The patch this binder covers is a mixed one: an exposed tryptophan and a greasy helical ridge on one side, and on the other a set of loops with an arginine, a second tryptophan and several glycines. The target is a flavodoxin-like domain-containing protein from Rhodanobacteraceae, and the binder is a 63-residue, three-helix minibinder. Nothing here was measured at the bench: structures and binding effects alike are computational predictions, so whether any of these designs really binds is unknown.

Target sequence: MLIVCYSRSGTTARVGDALARRLGTDVVMIQDQRTHGRVSVWRAMLDRLFNTLPPIAPIATPLDSHDLIVLGTPVWGGRAAAPMRRFLKDYGPSLPAVAFFCTMGGSGAASTFEDMQARLGKPPRASCSFDAKALNNGSYLGALDHFAMQLAGDAHSPLPRQPAPGGIPMHR

Starting binder: MTLEEKKRLLRDFMIDDAPVSRSDLAESREKARNGTPVMKALAKELLDAVAADPSEYLYDPDQ

Here is the predicted structure of the unmutated complex.
Amino acid sequence: MLIVCYSRSGTTARVGDALARRLGTDVVMIQDQRTHGRVSVWRAMLDRLFNTLPPIAPIATPLDSHDLIVLGTPVWGGRAAAPMRRFLKDYGPSLPAVAFFCTMGGSGAASTFEDMQARLGKPPRASCSFDAKALNNGSYLGALDHFAMQLAGDAHSPLPRQPAPGGIPMHR
Amino acid sequence: MTLEEKKRLLRDFMIDDAPVSRSDLAESREKARNGTPVMKALAKELLDAVAADPSEYLYDPDQ
Repeated sequence: MLIVCYSRSGTTARVGDALARRLGTDVVMIQDQRTHGRVSVWRAMLDRLFNTLPPIAPIATPLDSHDLIVLGTPVWGGRAAAPMRRFLKDYGPSLPAVAFFCTMGGSGAASTFEDMQARLGKPPRASCSFDAKALNNGSYLGALDHFAMQLAGDAHSPLPRQPAPGGIPMHR
Repeated sequence: MTLEEKKRLLRDFMIDDAPVSRSDLAESREKARNGTPVMKALAKELLDAVAADPSEYLYDPDQ
């Protein structure tokens, strides 16, 4: 399995790195090609406002050589970050099974995962959200451990519908 | 989208993924001075939110 993650502020990358250490897997970061540094809050907001899909750096790692791709994104106004939405457009058809996680201030995980699922045309095997309070005080680590166990256990379980916090697939 | 709807989206965005760096503040001050009327209003909204609660919004992302 491989983690593919976008992070503007570094918070989502921190969760991705902590998850990778638990799973013994690598992290590939999505890079917005329009900037060589941090995407400004203004650029990020304008991309969200106008539904812009920025160009992203090519991903050299063969994604279809993995049995599971874990996708991590911050929540941007109830959606995945614009660079993640670009990734899903460009690489989505070639992805194997997926799982989702997101980082958020306080809400928006369900609509974000619905957005990602719609872009992919398939549901995730598991999903988990991490809010700012839990990230700041460290209590997110319990949910992260549970999520890691779900991802590792899915290779042996015929029933991958165990709910994760904030990650229940929406049928509406 | 109305200006008030844009302000609401900005605030939601700032809650969800908006640690505001020093460079974001500098860009916001520039937009407040030299932006279009809409950009001035949004920049003021961002700057006012940060001023009201700096520990919530300010972030130094260099690890």

In the starting model, binder helix 1 lies along target Ala44, Met45 and Leu49, with Phe13 also reaching Val41 and Trp76. Binder helices 2 and 3 surround target Trp42. Between helices 1 and 2, binder Asp17 forms a salt bridge with target Arg8, and Asp24 at the start of helix 2 forms another. Each round below is compared with the reference, meaning the best design so far.

The first round combines p.Lys31Ile on helix 2 with p.Leu42Tyr on helix 3. Both old side chains lie against target Trp42. Outcome of p.Lys31Ile plus p.Leu42Tyr: predicted to destabilize the complex with the target severely, so the reference stays. The model finds no placement it can trust, leaving no new contacts to read. Tyrosine's extra bulk beside Trp42 may be hard to fit, but the pair can't be separated.

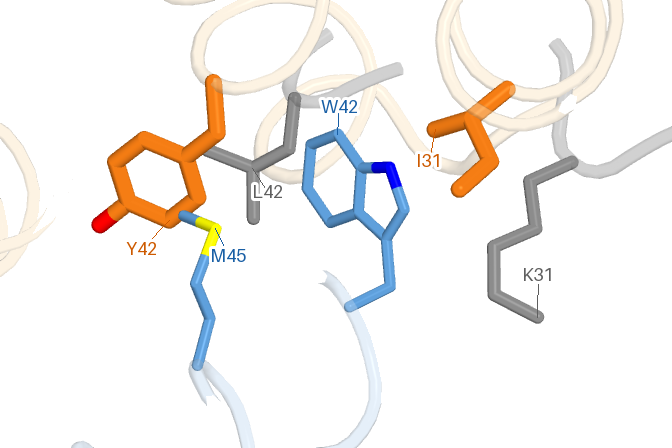
p.Leu42Tyr and p.Lys31Ile near target Trp42 and Met45, with old side chains gray, new ones orange and target residues blue. Each close-up shows one of several predicted models, with close polar atoms joined by dashes; the text counts only contacts that most of the models share.

Next come p.Ser28Gly on helix 2 and p.Tyr59Phe in the C-terminal tail. Ser28 hydrogen-bonds to target Trp42 and rests against it; Tyr59 has no steady contact. The double mutant should bind the target about as avidly as the reference, by prediction, and isn't carried forward. Gly28 only grazes Trp42, and Leu42 and Ala43 lose their contacts with it, while Asp24 gains a backbone hydrogen bond to Trp42. Phe59 makes only a marginal contact with target Arg38. That new bond may offset some of the losses.

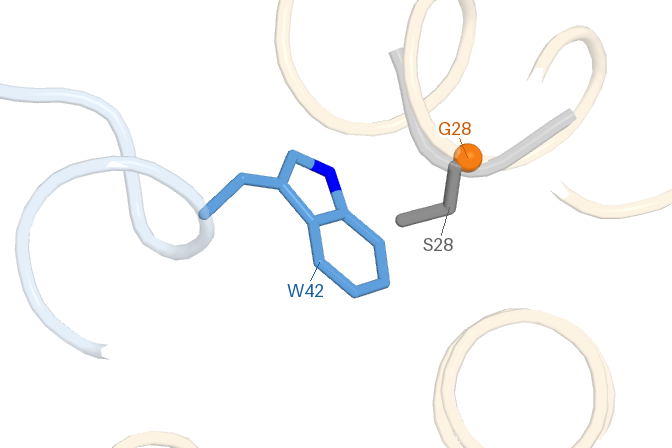
p.Ser28Gly beside target Trp42.

This round changes the loop after helix 1: p.Asp17Leu and p.Pro19Asn. Asp17 has a salt bridge to target Arg8, hydrogen bonds to Ser9 and Trp76, and contacts with Pro74 and Trp76. Pro19 touches Ser9, and the backbones of both residues hydrogen-bond to Arg8. With both substitutions installed, the binder is predicted to prove a far inferior one, and the reference holds. No reliable pose emerges. Leucine can't supply the negative charge that pairs with Arg8, a likely contributor, though Asn19 may share the blame.

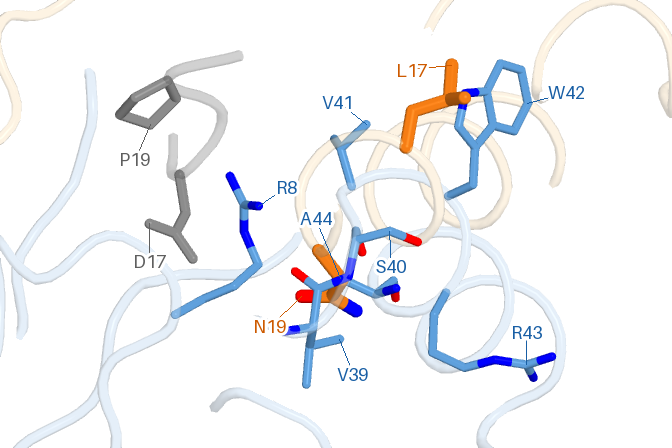
p.Asp17Leu and p.Pro19Asn, with the variant laid onto the earlier design's pose, near target Arg8 and Val41.

p.Ile15Val trims a helix 1 side chain that sits against target Gly105. Outcome of p.Ile15Val: predicted to leave the complex with the target essentially unchanged, so the reference is kept. Val15 still meets Gly105, as expected from a similar, slightly smaller hydrophobic residue. The Asp17 salt bridge to Arg8 drops out of this model, yet the prediction barely moves.

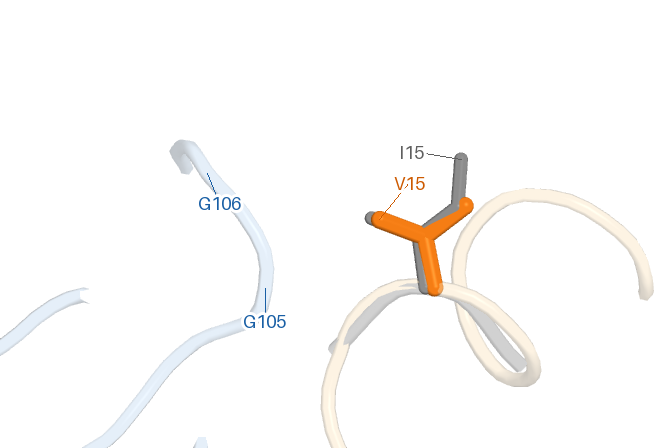
p.Ile15Val beside target Gly105 and Gly106.

Now p.Leu10Tyr on helix 1 joins p.Glu27Ser on helix 2. Leu10 packs against target Met45; Glu27 hydrogen-bonds to Ser40 and lies on Trp42. The double mutant should bind the target far less avidly than the reference, according to the prediction, and is dropped. There's no dependable pose to inspect. A bulkier, polar-tipped Tyr10 may suit the Met45 surface poorly, and the shorter Ser27 loses glutamate's reach and charge; which matters more is unresolved.

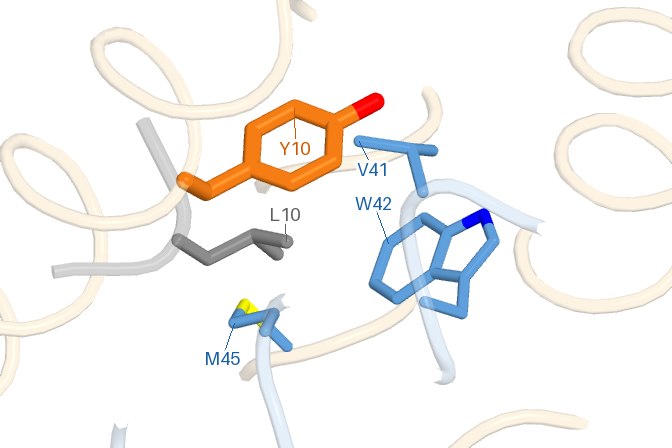
p.Leu10Tyr near target Val41, Trp42 and Met45.

Two anchors change together here: p.Phe13Tyr on helix 1 and p.Asp24Gly on helix 2. Phe13 touches target Val41, Ala44, Met45 and Trp76. Asp24 pairs with Arg8, hydrogen-bonds to the backbone of Val41 and packs against that residue. With the pair installed, the binder is expected to prove far inferior, and the reference remains. Again the model settles on no credible pose. Gly24 has no side chain to pair with Arg8, while Tyr13 puts a hydroxyl into a largely hydrophobic area; either could contribute.

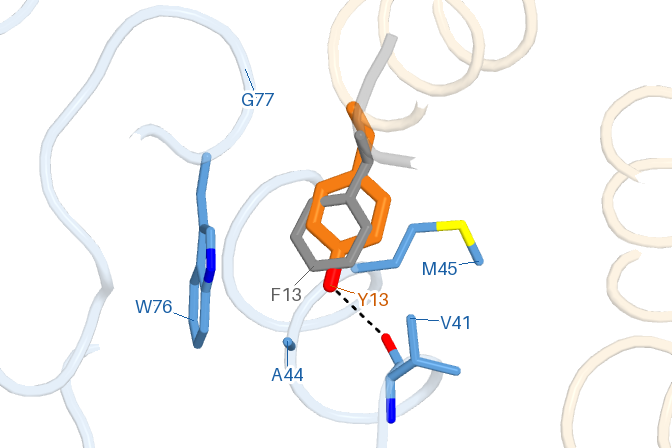
p.Phe13Tyr near target Val41, Met45 and Trp76.

p.Phe13Met acts alone on that same helix 1 position, with the same four target neighbors at the outset. Outcome of p.Phe13Met: predicted to stabilize the complex with the target, so it becomes the reference. Met13 keeps Ala44, Met45 and Trp76, gives up Val41 and adds Arg48. Asp16 gains a hydrogen bond to the backbone of Gly77, and Ala18 a backbone hydrogen bond to Thr11; Pro19 lets go of Ser9. Methionine's slimmer, flexible side chain probably fits this groove better than a rigid ring.

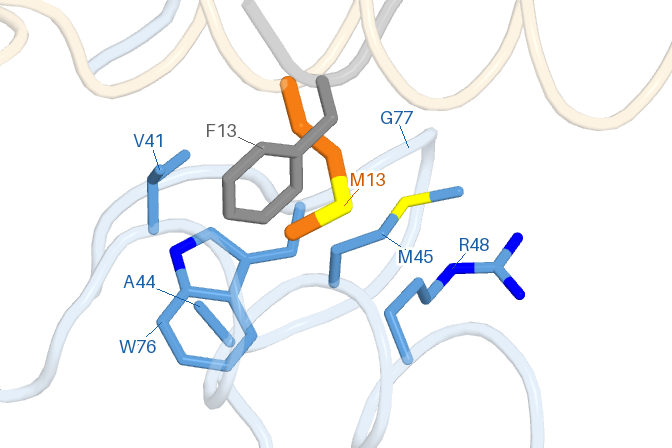
p.Phe13Met near target Met45, Arg48 and Trp76.

The next pair is p.Asp17Glu in the loop and p.Leu46Met on helix 3. Asp17 still has its Arg8 salt bridge and its Ser9 and Trp76 hydrogen bonds; Leu46 packs on Trp42. The double mutant should bind the target less avidly than the reference, in the model's estimate, and isn't kept. Glu17 preserves the polar contacts, and Met46 adds Val41 to Trp42. The contact list therefore doesn't explain the drop.

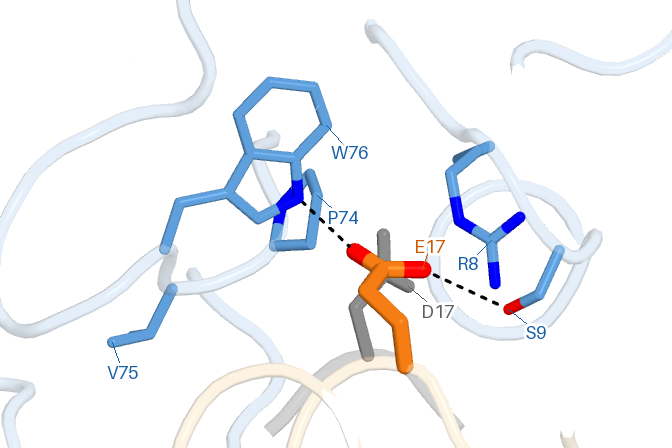
p.Asp17Glu near target Arg8, Ser9 and Trp76.

p.Leu9Glu on helix 1 comes with p.Asp17Gln. In the current reference Leu9 covers target Met45, Arg48 and Leu49, and Asp17 keeps its polar network around Arg8. With both installed, the binder is predicted to prove much inferior, and the reference stands. No pose is trustworthy. Glu9 places a charge against Met45 and Leu49, and Gln17 lacks the charge for a salt bridge, so both are plausible culprits.

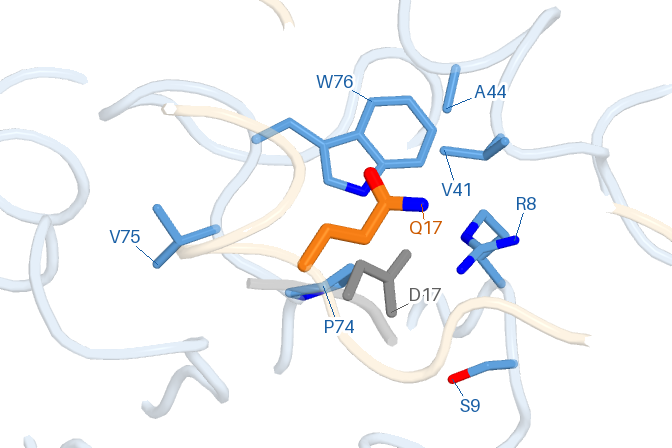
p.Asp17Gln near target Arg8, Ser9 and Trp76.

p.Val20Ile in the loop and p.Lys31Phe on helix 2 are tried together. Val20 has no steady target contact; Lys31 lies on Trp42. Outcome of p.Val20Ile plus p.Lys31Phe: predicted to stabilize the complex with the target, and both are carried forward. Ile20 now reaches Val41, Phe31 stays on Trp42, Leu10 also touches Trp42, and Asp17 packs against Arg8. Larger hydrophobic surface at one or both positions is the likely reason, but the credit can't be divided.

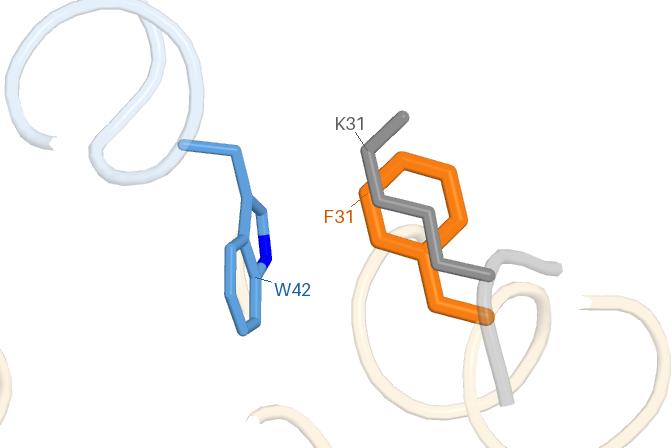
p.Lys31Phe beside target Trp42.

p.Asp17Glu returns, this time alone. Asp17 again pairs with Arg8, bonds to Ser9 and Trp76, and packs on Arg8, Pro74 and Trp76. The p.Asp17Glu mutant should bind the target less avidly than the reference, the prediction says, so aspartate stays. Glu17 keeps the salt bridge but loses Ser9 and Pro74; nearby, Ala18 loses its backbone bonds to Ser9 and Thr11, and Leu9 loses Met45. The charge is the same, so the extra length probably disturbs a snug loop.

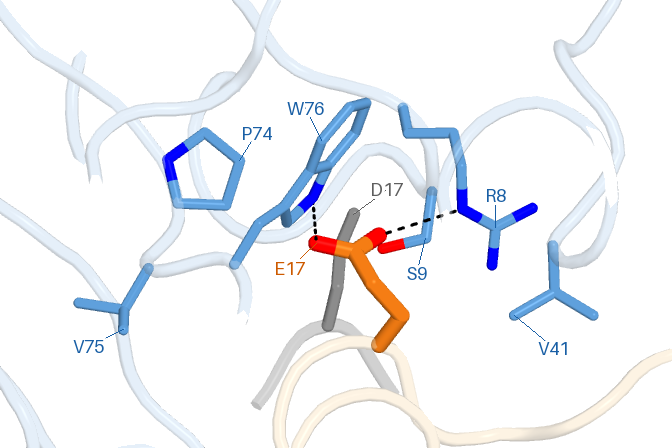
p.Asp17Glu near target Arg8, Ser9, Pro74 and Trp76.

p.Ser28Thr revisits helix 2, where Ser28 hydrogen-bonds to Trp42 and packs on it. With p.Ser28Thr installed, the binder is predicted to prove far inferior, and the reference is unchanged. Thr28 retains both Trp42 contacts, while Leu46 loses Trp42 and Asp16 loses its bond to Gly77. Crowding from the added methyl is a reasonable guess, though these modest changes hardly account for so large a drop.

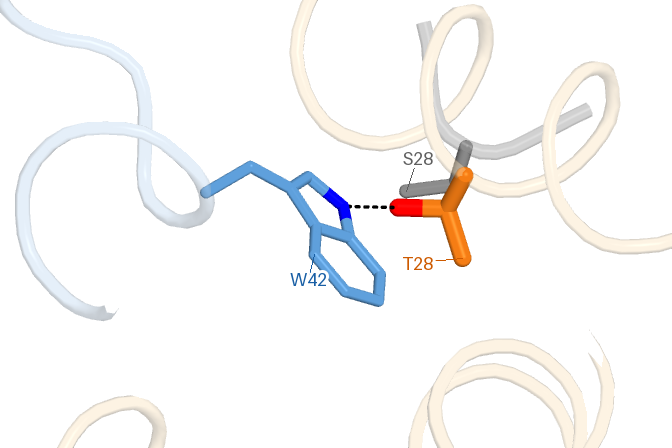
p.Ser28Thr beside target Trp42.

p.Met1Ile at the N-terminus goes in with p.Thr36Gly in the loop between helices 2 and 3. Met1 packs on target Leu49; Thr36 touches nothing steadily. Outcome of p.Met1Ile plus p.Thr36Gly: predicted to stabilize the complex with the target, and the pair joins the reference. Ile1 stays on Leu49 and Gly36 remains contact-free. Elsewhere, Pro19 gains a backbone hydrogen bond to Arg38 and Ser21 packs on Arg38, while Asp16 loses its bond to Gly77 and Asp17 its packing on Arg8. Glycine may ease the loop, but the contacts don't prove it.

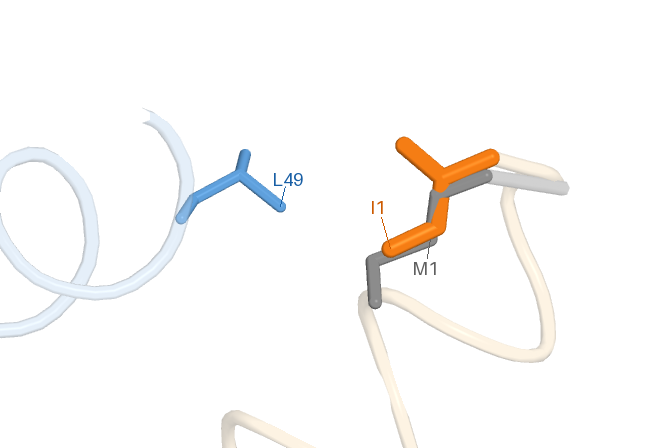
p.Met1Ile beside target Leu49.

Now p.Ser21Met in the loop and p.Asp24Trp on helix 2. Ser21 packs on target Arg38; Asp24 supplies the Arg8 salt bridge and the bond to Val41's backbone. The double mutant should bind the target far less avidly than the reference, by prediction, and is left behind. The whole pose shifts: Met21 has no steady contact, and Trp24 lies on Val41 and Trp42 but can't replace the salt bridge. Losing that charge is a likely factor, alongside tryptophan's bulk.

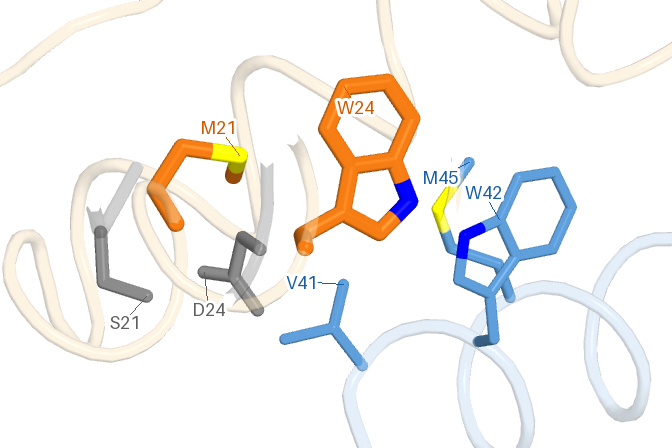
p.Asp24Trp and p.Ser21Met, with the old binder laid onto the new pose, near target Val41, Trp42 and Met45.

p.Leu9Ile is a change of shape on helix 1, where Leu9 covers Met45, Arg48 and Leu49. With p.Leu9Ile installed, the binder is expected to prove inferior, and leucine is retained. Ile9 holds only Met45; Ile1 also loses Leu49, and Pro19 its backbone bond to Arg38. Isoleucine is equally greasy, so its different branching is the probable problem.

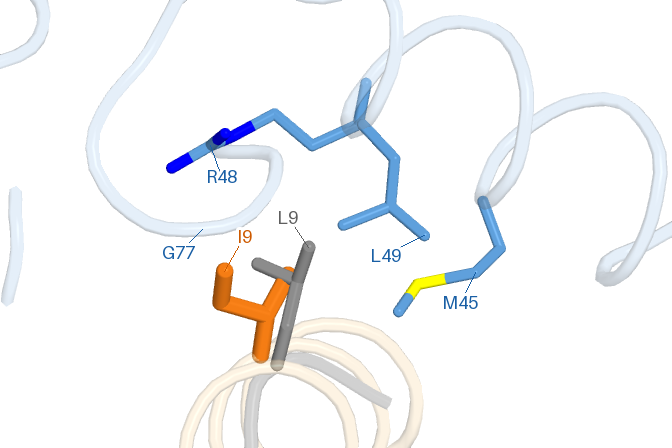
p.Leu9Ile near target Met45, Arg48 and Leu49.

p.Ile1Met reverses the N-terminal substitution while Gly36 stays. Ile1 packs on Leu49. Outcome of p.Ile1Met: predicted to leave the complex with the target about as stable as before, so Ile1 stays. Met1 makes the same contact, and either hydrophobic side chain seems to serve. This hints that Gly36 matters more to the earlier paired gain, without proving it.

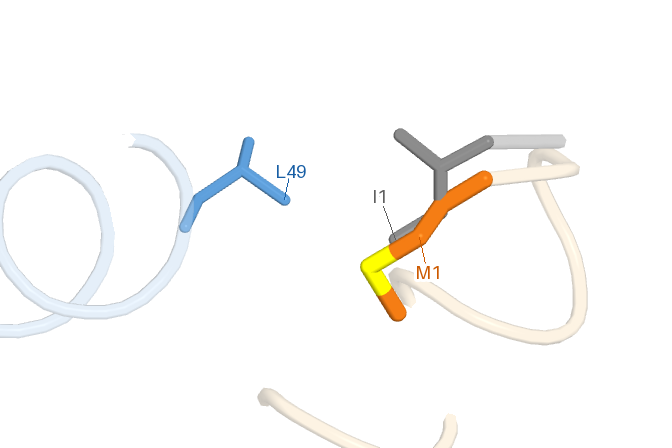
p.Ile1Met beside target Leu49.

p.Asp12Glu lengthens an acidic side chain on helix 1 that has no steady target contact. The p.Asp12Glu mutant should bind the target much as the reference does, in the model's view, and isn't adopted. Glu12 just brushes Gly77, and with the charge unchanged, little difference is unsurprising.

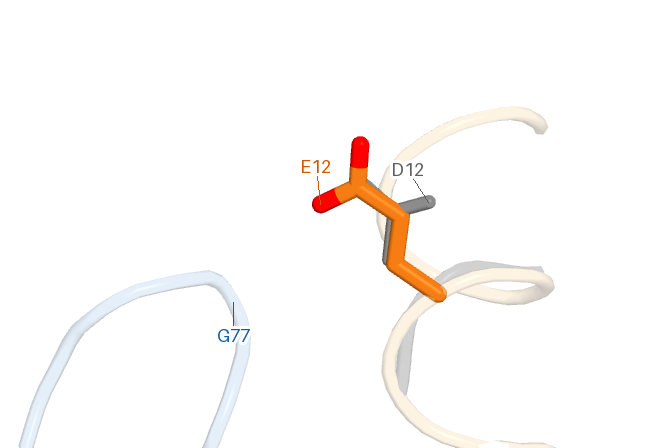
p.Asp12Glu beside target Gly77.

p.Leu9Ile appears again, now with p.Asp16Glu on helix 1. Leu9 covers Met45, Arg48 and Leu49; Asp16 packs on Val75 and hydrogen-bonds to the backbone of Gly105. With both installed, the binder is predicted to prove inferior, and the reference stands. Ile9 loses Leu49, as does Ile1. Glu16 adds Met104 but swaps its Gly105 backbone bond for one to Gly77. Since p.Leu9Ile alone is also unfavorable, any separate cost of Glu16 is unclear.

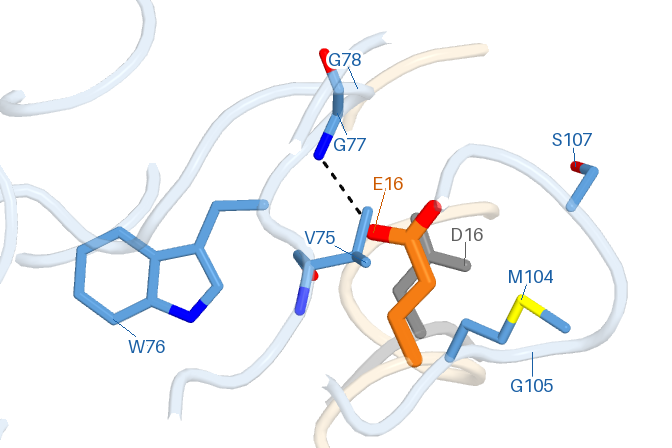
p.Asp16Glu near target Val75, Gly77, Met104 and Gly105.

The overall best is the reference carrying p.Met1Ile, p.Phe13Met, p.Val20Ile, p.Lys31Phe and p.Thr36Gly, predicted to be a far stronger binder than the starting design.

Final binder: ITLEEKKRLLRDMMIDDAPISRSDLAESREFARNGGPVMKALAKELLDAVAADPSEYLYDPDQ

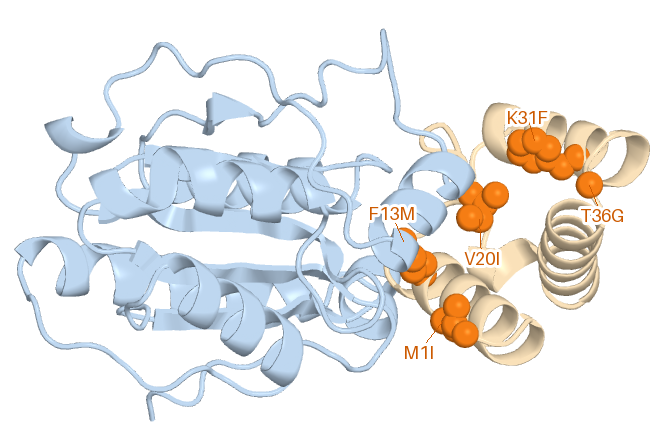
The whole final complex, target pale blue and binder pale orange, with side chains that differ from the start as orange spheres.

So what does this target want, as far as the predictions go? Along Met45, Arg48 and Leu49, they favor a hydrophobic helix 1: leucine at 9 rather than isoleucine, methionine at 13 rather than phenylalanine, and either methionine or isoleucine at 1. Leu10 belongs to the same surface, though its only test came in a pair.

Around Trp42, they favor hydrophobic cover from helices 2 and 3, with Phe31 part of a favorable pair. Position 28 should stay small: serine works, glycine is tolerated alongside p.Tyr59Phe, and threonine is strongly disfavored.

Facing Arg8, keep aspartate at 17; glutamate keeps the charge yet still costs predicted affinity. Aspartate at 24 looks valuable too, but both replacements there came with a partner. Avoid removing these acids, putting charge at 9, or adding bulk beside Trp42 without checking the fit. Finally, positions without target contacts deserve a look: Gly36 touches nothing, yet it may help.